# Minibinder variants against a PemK/MazF family toxin

An arginine sits on a loop of this bacterial type II toxin-antitoxin PemK/MazF family toxin, beside strands bearing leucine, valine and isoleucine. It offers a partner a positive charge, a long side chain to lie against and a backbone to hydrogen bond with.

Target sequence: MKTGDIILIPFPFAEYTNRKVRPSVLVCLTKDKYKDLVVSAISSVVPDRLNENEILIRPDKTNNLRTESVIKVDRIVPVKAEDVIANIGELNKDDLAKFKRKFKNLIDE

Starting minibinder, 93 residues: PESEARRKIKEFKEYAEKEKEAAKKKDPVLARKYQKMVLLLDYILDKEDYSDEDLKRLFVNSLSRALGIKEEEMLKGYKNPEYFEKLVKKALQ

Here is the predicted structure of the unmutated complex.
Amino acid sequence: MKTGDIILIPFPFAEYTNRKVRPSVLVCLTKDKYKDLVVSAISSVVPDRLNENEILIRPDKTNNLRTESVIKVDRIVPVKAEDVIANIGELNKDDLAKFKRKFKNLIDE
Amino acid sequence: PESEARRKIKEFKEYAEKEKEAAKKKDPVLARKYQKMVLLLDYILDKEDYSDEDLKRLFVNSLSRALGIKEEEMLKGYKNPEYFEKLVKKALQ
């Protein structure tokens, strides 16, 4: 597993949706013995206008997403390794570069 | 009418569900692995407007990556249900 992998994770809090899993972008693994995942959420709800922490991504052969989606760079979620449903793909080169840049920009002094 | 690819993927999901139930009491870790496969297959099936060729590619690519199986072997498993079952048993058990 590496930065930019597309990870399916449980989605337990969506009472208004039937979805039990959602995709996410892997940021890193924790450096402890558990090697849990730090991810940014992906949403299939595409807003009319993207904010600075949102990246539009389209399904392609490397990411294996089902539909046009938005990476919510600042929606950062820890996930236990045991709760990972599947690693289904990875961001393409251009989307990975955008993700890394926008993630680094979250830290503002 | 249900497409051929959807029918095949649903049959693979039914296999995973049966294996999950068979393992549930005696091997809960294995049952959880099969449940994760059920959830992945449901994720793939949830795309209603994909053609059969696109569904087949999504299935092969996603499961190949998820199970650590080469795409050419997973394609063989897609075409032959008995081979698919061998691949999955080897990867999960």

All structures and outcomes here were computed, so the rankings reflect predicted interfaces and not measured affinities.

## Step 1: L40A and L58I

Binder L40 grazed target L8, I85, A86 and I88, while binder L58 rested on target N64. The variant scored below the start and was dropped. I58 kept its contact, but A40 no longer reached target I88, and binder A66 lost its backbone hydrogen bond to target N87. Looser packing may explain this.

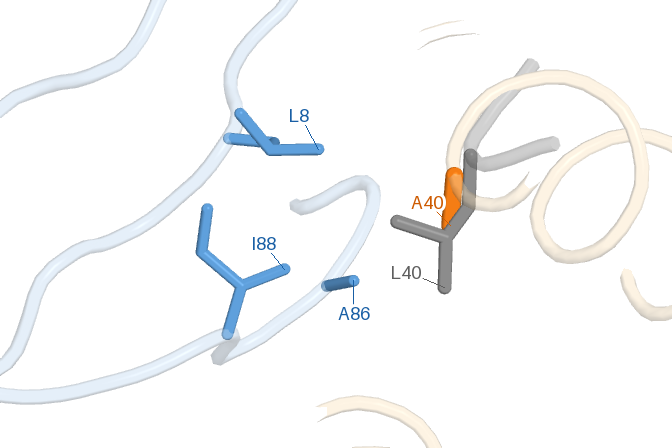
L40A near target L8, A86 and I88, with the old side chain gray, the new one orange and target residues blue. Dashes in these pictures mark polar contacts in a single prediction; a bond that most other predictions lack is treated as absent in the text.

## Step 2: R32K and L39T

Binder R32 bonded to the target's E82 backbone and paired with its D83; L39 covered target V21 and I85. Predicted binding hardly changed, so the start stayed. K32 lost the salt bridge and T39 lost target V21, suggesting that neither contact was essential.

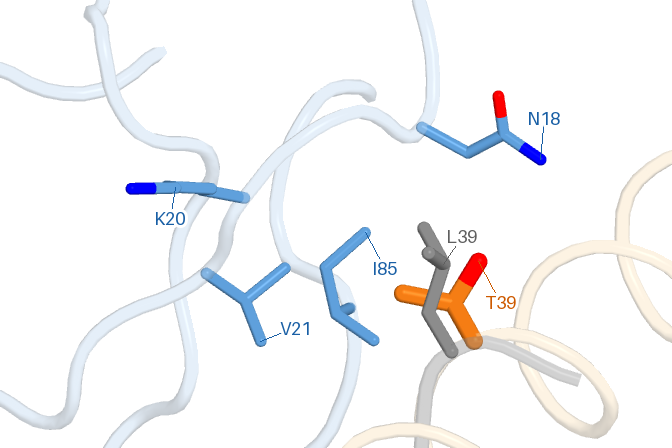
L39T beside target K20, V21 and I85.

## Step 3: S62V and R65L

Binder S62 touched target I88, while R65 lay along target N87 to E90, making hydrogen bonds there and salt bridges to D5 and E90. This pair was predicted to bind worse and was set aside. V62 added target N64, but L65 kept only packing against N87 and I88. Lost polar contacts or the branched valine could have been responsible.

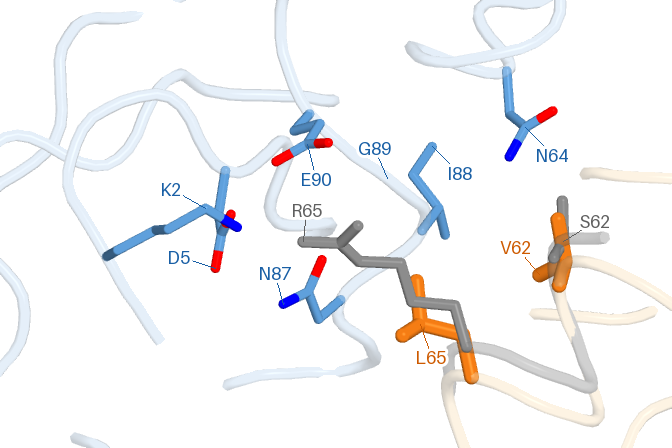
R65L and S62V with target D5, N64, N87, I88 and E90.

## Step 4: Y43L and A66V

Binder Y43 nestled among target L8, V21, I88 and the loop arginine, R66; binder A66 shared a backbone hydrogen bond with target N87. The result scored far below the start and was discarded. It could not be placed reliably on the target, leaving no contacts to explain the drop.

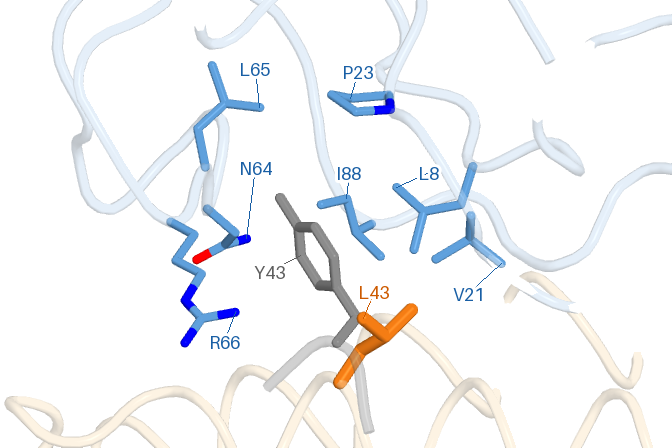
Y43L among target L8, V21, R66 and I88.

## Step 5: K36V and R65S

Binder K36 bonded to the backbones of target E82 and V84 and leaned on V84 and I85; binder R65 held its polar network. The variant scored level with the start, which was retained. V36 touched target I85, and S65 bonded to the target's N87 backbone. The binder shifted, and new hydrogen bonds to target N64 perhaps offset the losses.

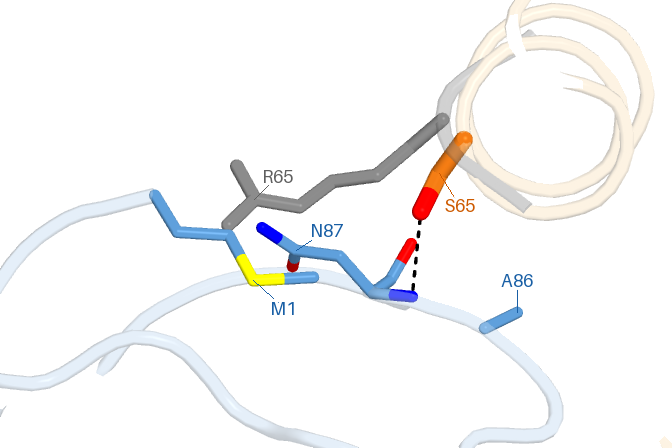
R65S near target A86 and N87, with the old binder laid onto the new pose.

## Step 6: Y43D and Y50W

Binder Y43 occupied the hydrophobic patch, whereas Y50 only brushed target P59, L65 and R66. Predicted to bind better, this variant became the best design so far. D43 retained only target L8, but W50 settled against target N64, binder K47 bonded to that residue's backbone, and binder D54 paired with target K61. These loop contacts plausibly outweighed the missing ring.

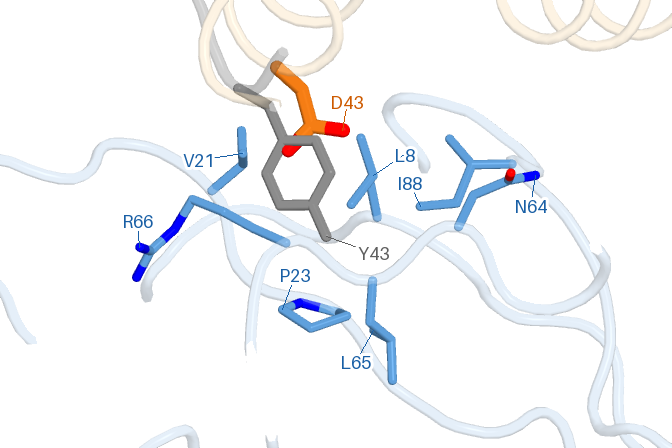
Y43D with target L8, V21, N64 and R66.

## Step 7: K47G and D54E

Binder K47 contacted target N64 and R66, and D54 formed the salt bridge to target K61. The mutations scored below the step 6 design and were not kept. G47 scarcely reached the target, E54 found no steady partner, and W50 left target N64, so a weakened hold on the loop seems likely.

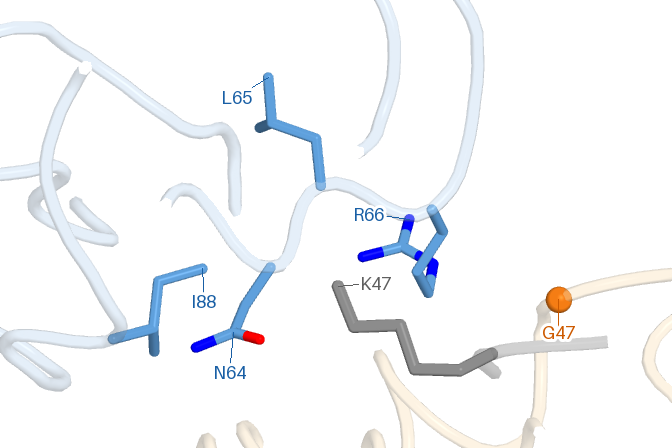
K47G beside target N64, L65 and R66.

## Step 8: D43Y and K47G

Binder D43 touched only target L8, while K47 engaged target N64 and R66. Predicted binding was worse, leaving the step 6 design in place. Y43 refilled the patch, but the binder shifted, separating W50 from target N64 and D54 from target K61. The ring apparently did not make up for the loop contacts.

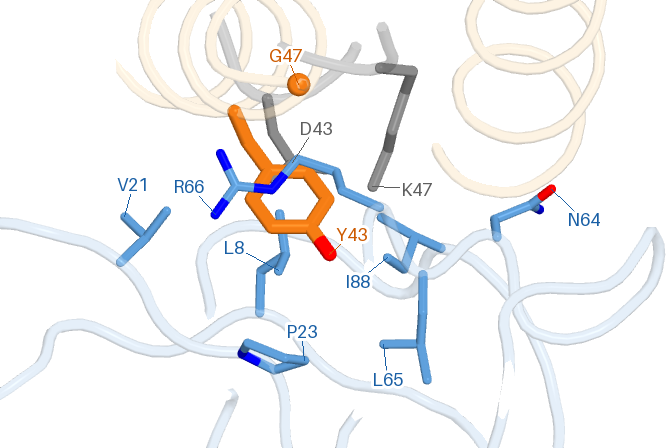
D43Y and K47G with target L8, V21, N64, R66 and I88.

## Step 9: L40H and D54S

Binder L40 lay against target A86, and D54 paired with target K61. This variant scored far below the best design so far and was rejected. No dependable bound arrangement emerged. A polar histidine may suit that hydrophobic surface poorly, but its effect cannot be separated from removing the aspartate.

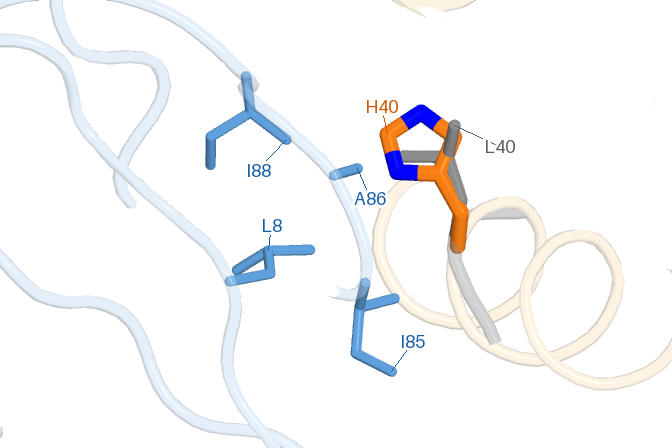
L40H near target L8, I85, A86 and I88, with the variant laid onto the earlier design's pose.

## Step 10: D43Y and D46G

Binder D43 rested on target L8, and D46 made a salt bridge with target R19. The pair scored below the step 6 design, which stayed. Y43 regained the patch, but G46 lacked the salt bridge, and binder W50 and D54 lost their loop partners, possibly at greater cost.

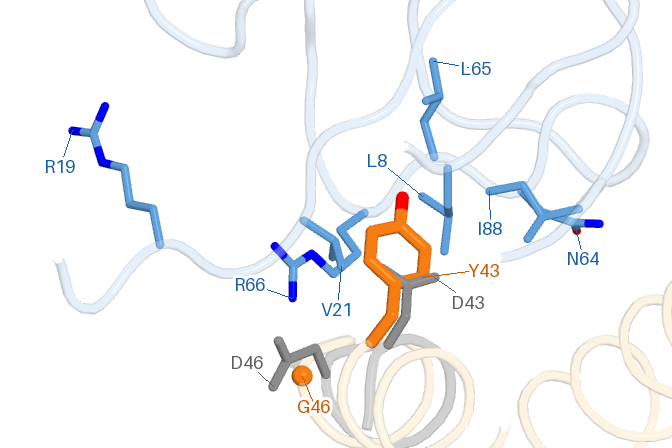
D43Y and D46G with target L8, R19, V21 and R66.

## Step 11: D43Y and W50L

Binder D43 contacted target L8, and W50 lay on target N64. The variant scored above the step 6 design and replaced it. Y43 again met target L8, V21, R66 and I88, while L50 only skimmed R66.

This design differed from the start by Y50L alone, which isolates leucine as the advantage over that sequence. Its sparse contacts do not explain why; perhaps a smaller residue here lets Y43 seat more comfortably.

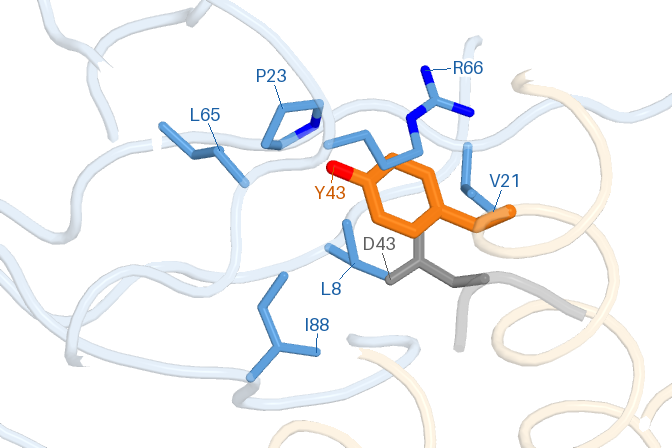
D43Y among target L8, V21, R66 and I88.

## Step 12: K47P and K79F

Binder K47 leaned on target R66 and T67, whereas K79 had no lasting target contact. Predicted binding was about the same, and neither mutation was carried forward. P47 still touched target R66 and F79 stayed unengaged, suggesting that both charges were dispensable here.

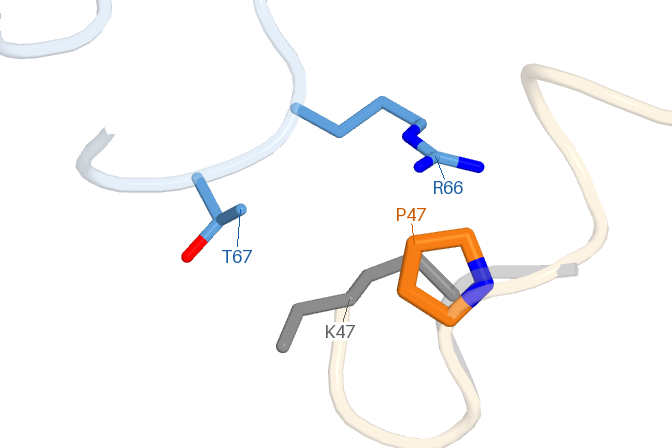
K47P beside target R66 and T67.

## Step 13: D46G and K47G

Binder D46 now only grazed target R66, while K47 lay against target R66 and T67. The double glycine was predicted to bind better and became the best design so far. Neither glycine made much contact, but binder Y43 gained hydrogen bonds to the backbones of target N64 and R66, and binder S62 reached N64.

Flexibility at the end of the binder's second helix may have let the tyrosine settle. Each glycine had appeared in lower-scoring variants carrying W50, so the benefit probably depends on their pairing or surroundings.

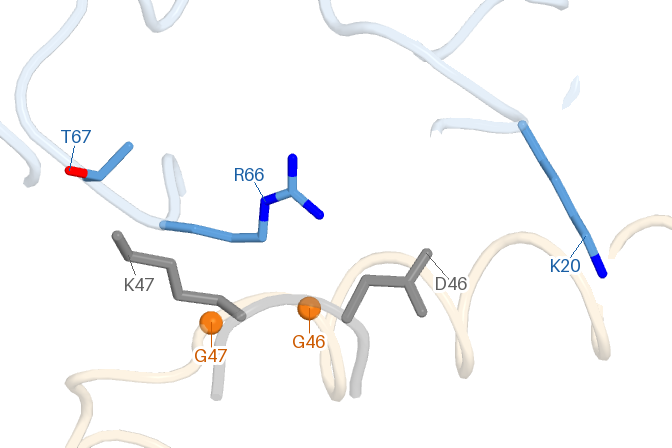
K47G and D46G near target K20, R66 and T67.

## Step 14: R32K and N61G

Binder R32 engaged target E82 and D83, and binder N61 lightly touched target K61 and N64. The variant scored on a par with the step 13 design, which was kept. K32 preserved only the backbone hydrogen bond and G61 remained marginal, again suggesting that the salt bridge mattered little.

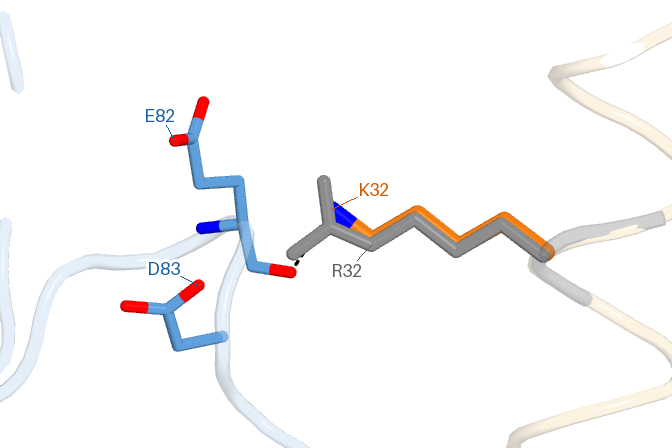
R32K beside target E82 and D83.

## Step 15: L39W and Y43E

Binder L39 covered target K20, V21 and I85, while Y43 spanned the patch and the loop backbone. These mutations were predicted to bind worse and were dropped. W39 lost target K20. E43 gained a salt bridge to target R66 but gave up target I88 and the tyrosine's side-chain hydrogen bonds, plausibly a poor exchange, though the bulky tryptophan may have contributed.

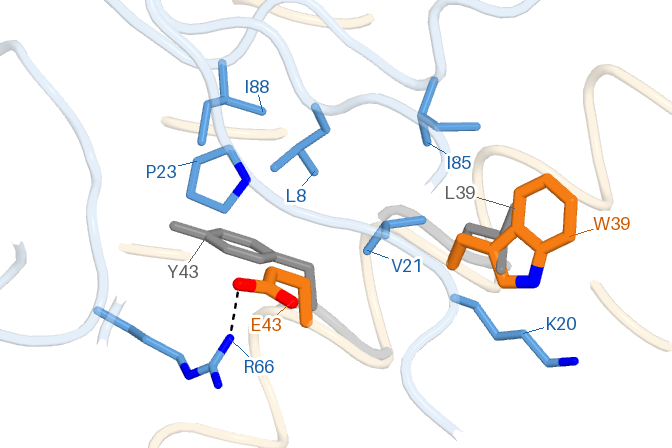
Y43E and L39W with target L8, K20, V21, R66, I85 and I88.

## Step 16: R57A and R65K

Binder R57 sat near the like charge of target K61, and R65 bridged to target D5 and E90. The variant scored much like the step 13 design and did not displace it. A57 had no steady partner, while K65 lay along target N87 to G89 without salt bridges or hydrogen bonds. Reduced repulsion may have balanced those losses.

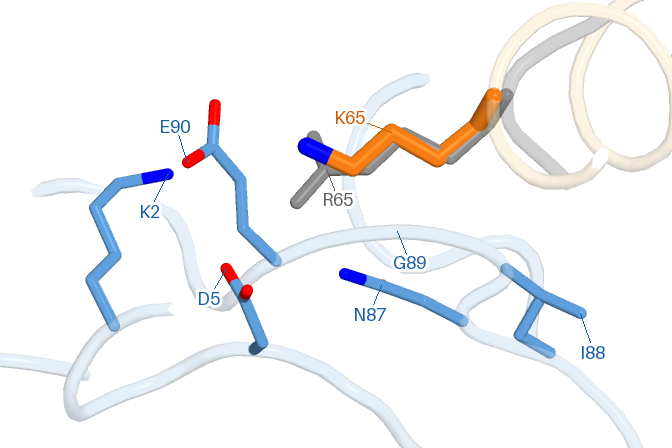
R65K with target K2, D5 and N87 to E90.

## The final design: D46G, K47G and Y50L

The step 13 design was the overall best, scoring far above the start with a confidently predicted interface.

Final sequence: PESEARRKIKEFKEYAEKEKEAAKKKDPVLARKYQKMVLLLDYILGGEDLSDEDLKRLFVNSLSRALGIKEEEMLKGYKNPEYFEKLVKKALQ

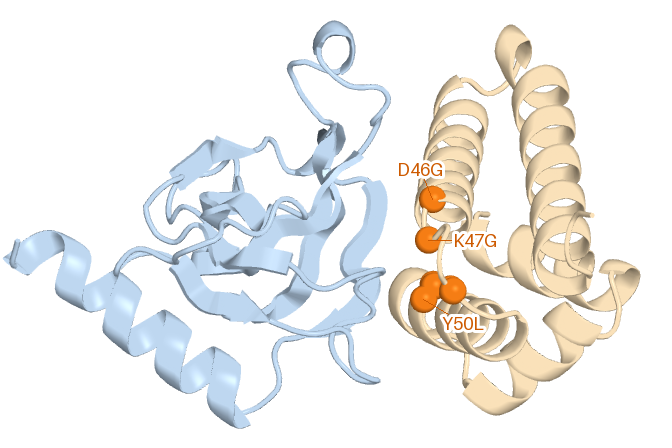
The final complex, with the target pale blue, the binder pale orange and side chains that differ from the start as orange spheres.

## What this target wants

The predictions favored a tyrosine at binder position 43, its ring against target L8, V21, R66 and I88 and its hydroxyl bonded to the loop backbone. It did best with leucine at 50 and glycines at 46 and 47. Aspartate at 43 with tryptophan at 50 offered a lower-ranked alternative that seemed to rely on target K61 and N64.

Binder R32, K36 and L39 covered the target's E82 to I85 stretch, binder L58 and S62 met target N64, and binder R65 and A66 followed the strand around target N87. Long basic residues at 32, 36 and 65 supplied polar contacts, although several replacements were tolerated in pairs.

The predictions also favored keeping leucine at 40 and small side chains at 62 and 66. The combinations most to avoid were Y43L with A66V and L40H with D54S, though neither large drop could be assigned to a single mutation.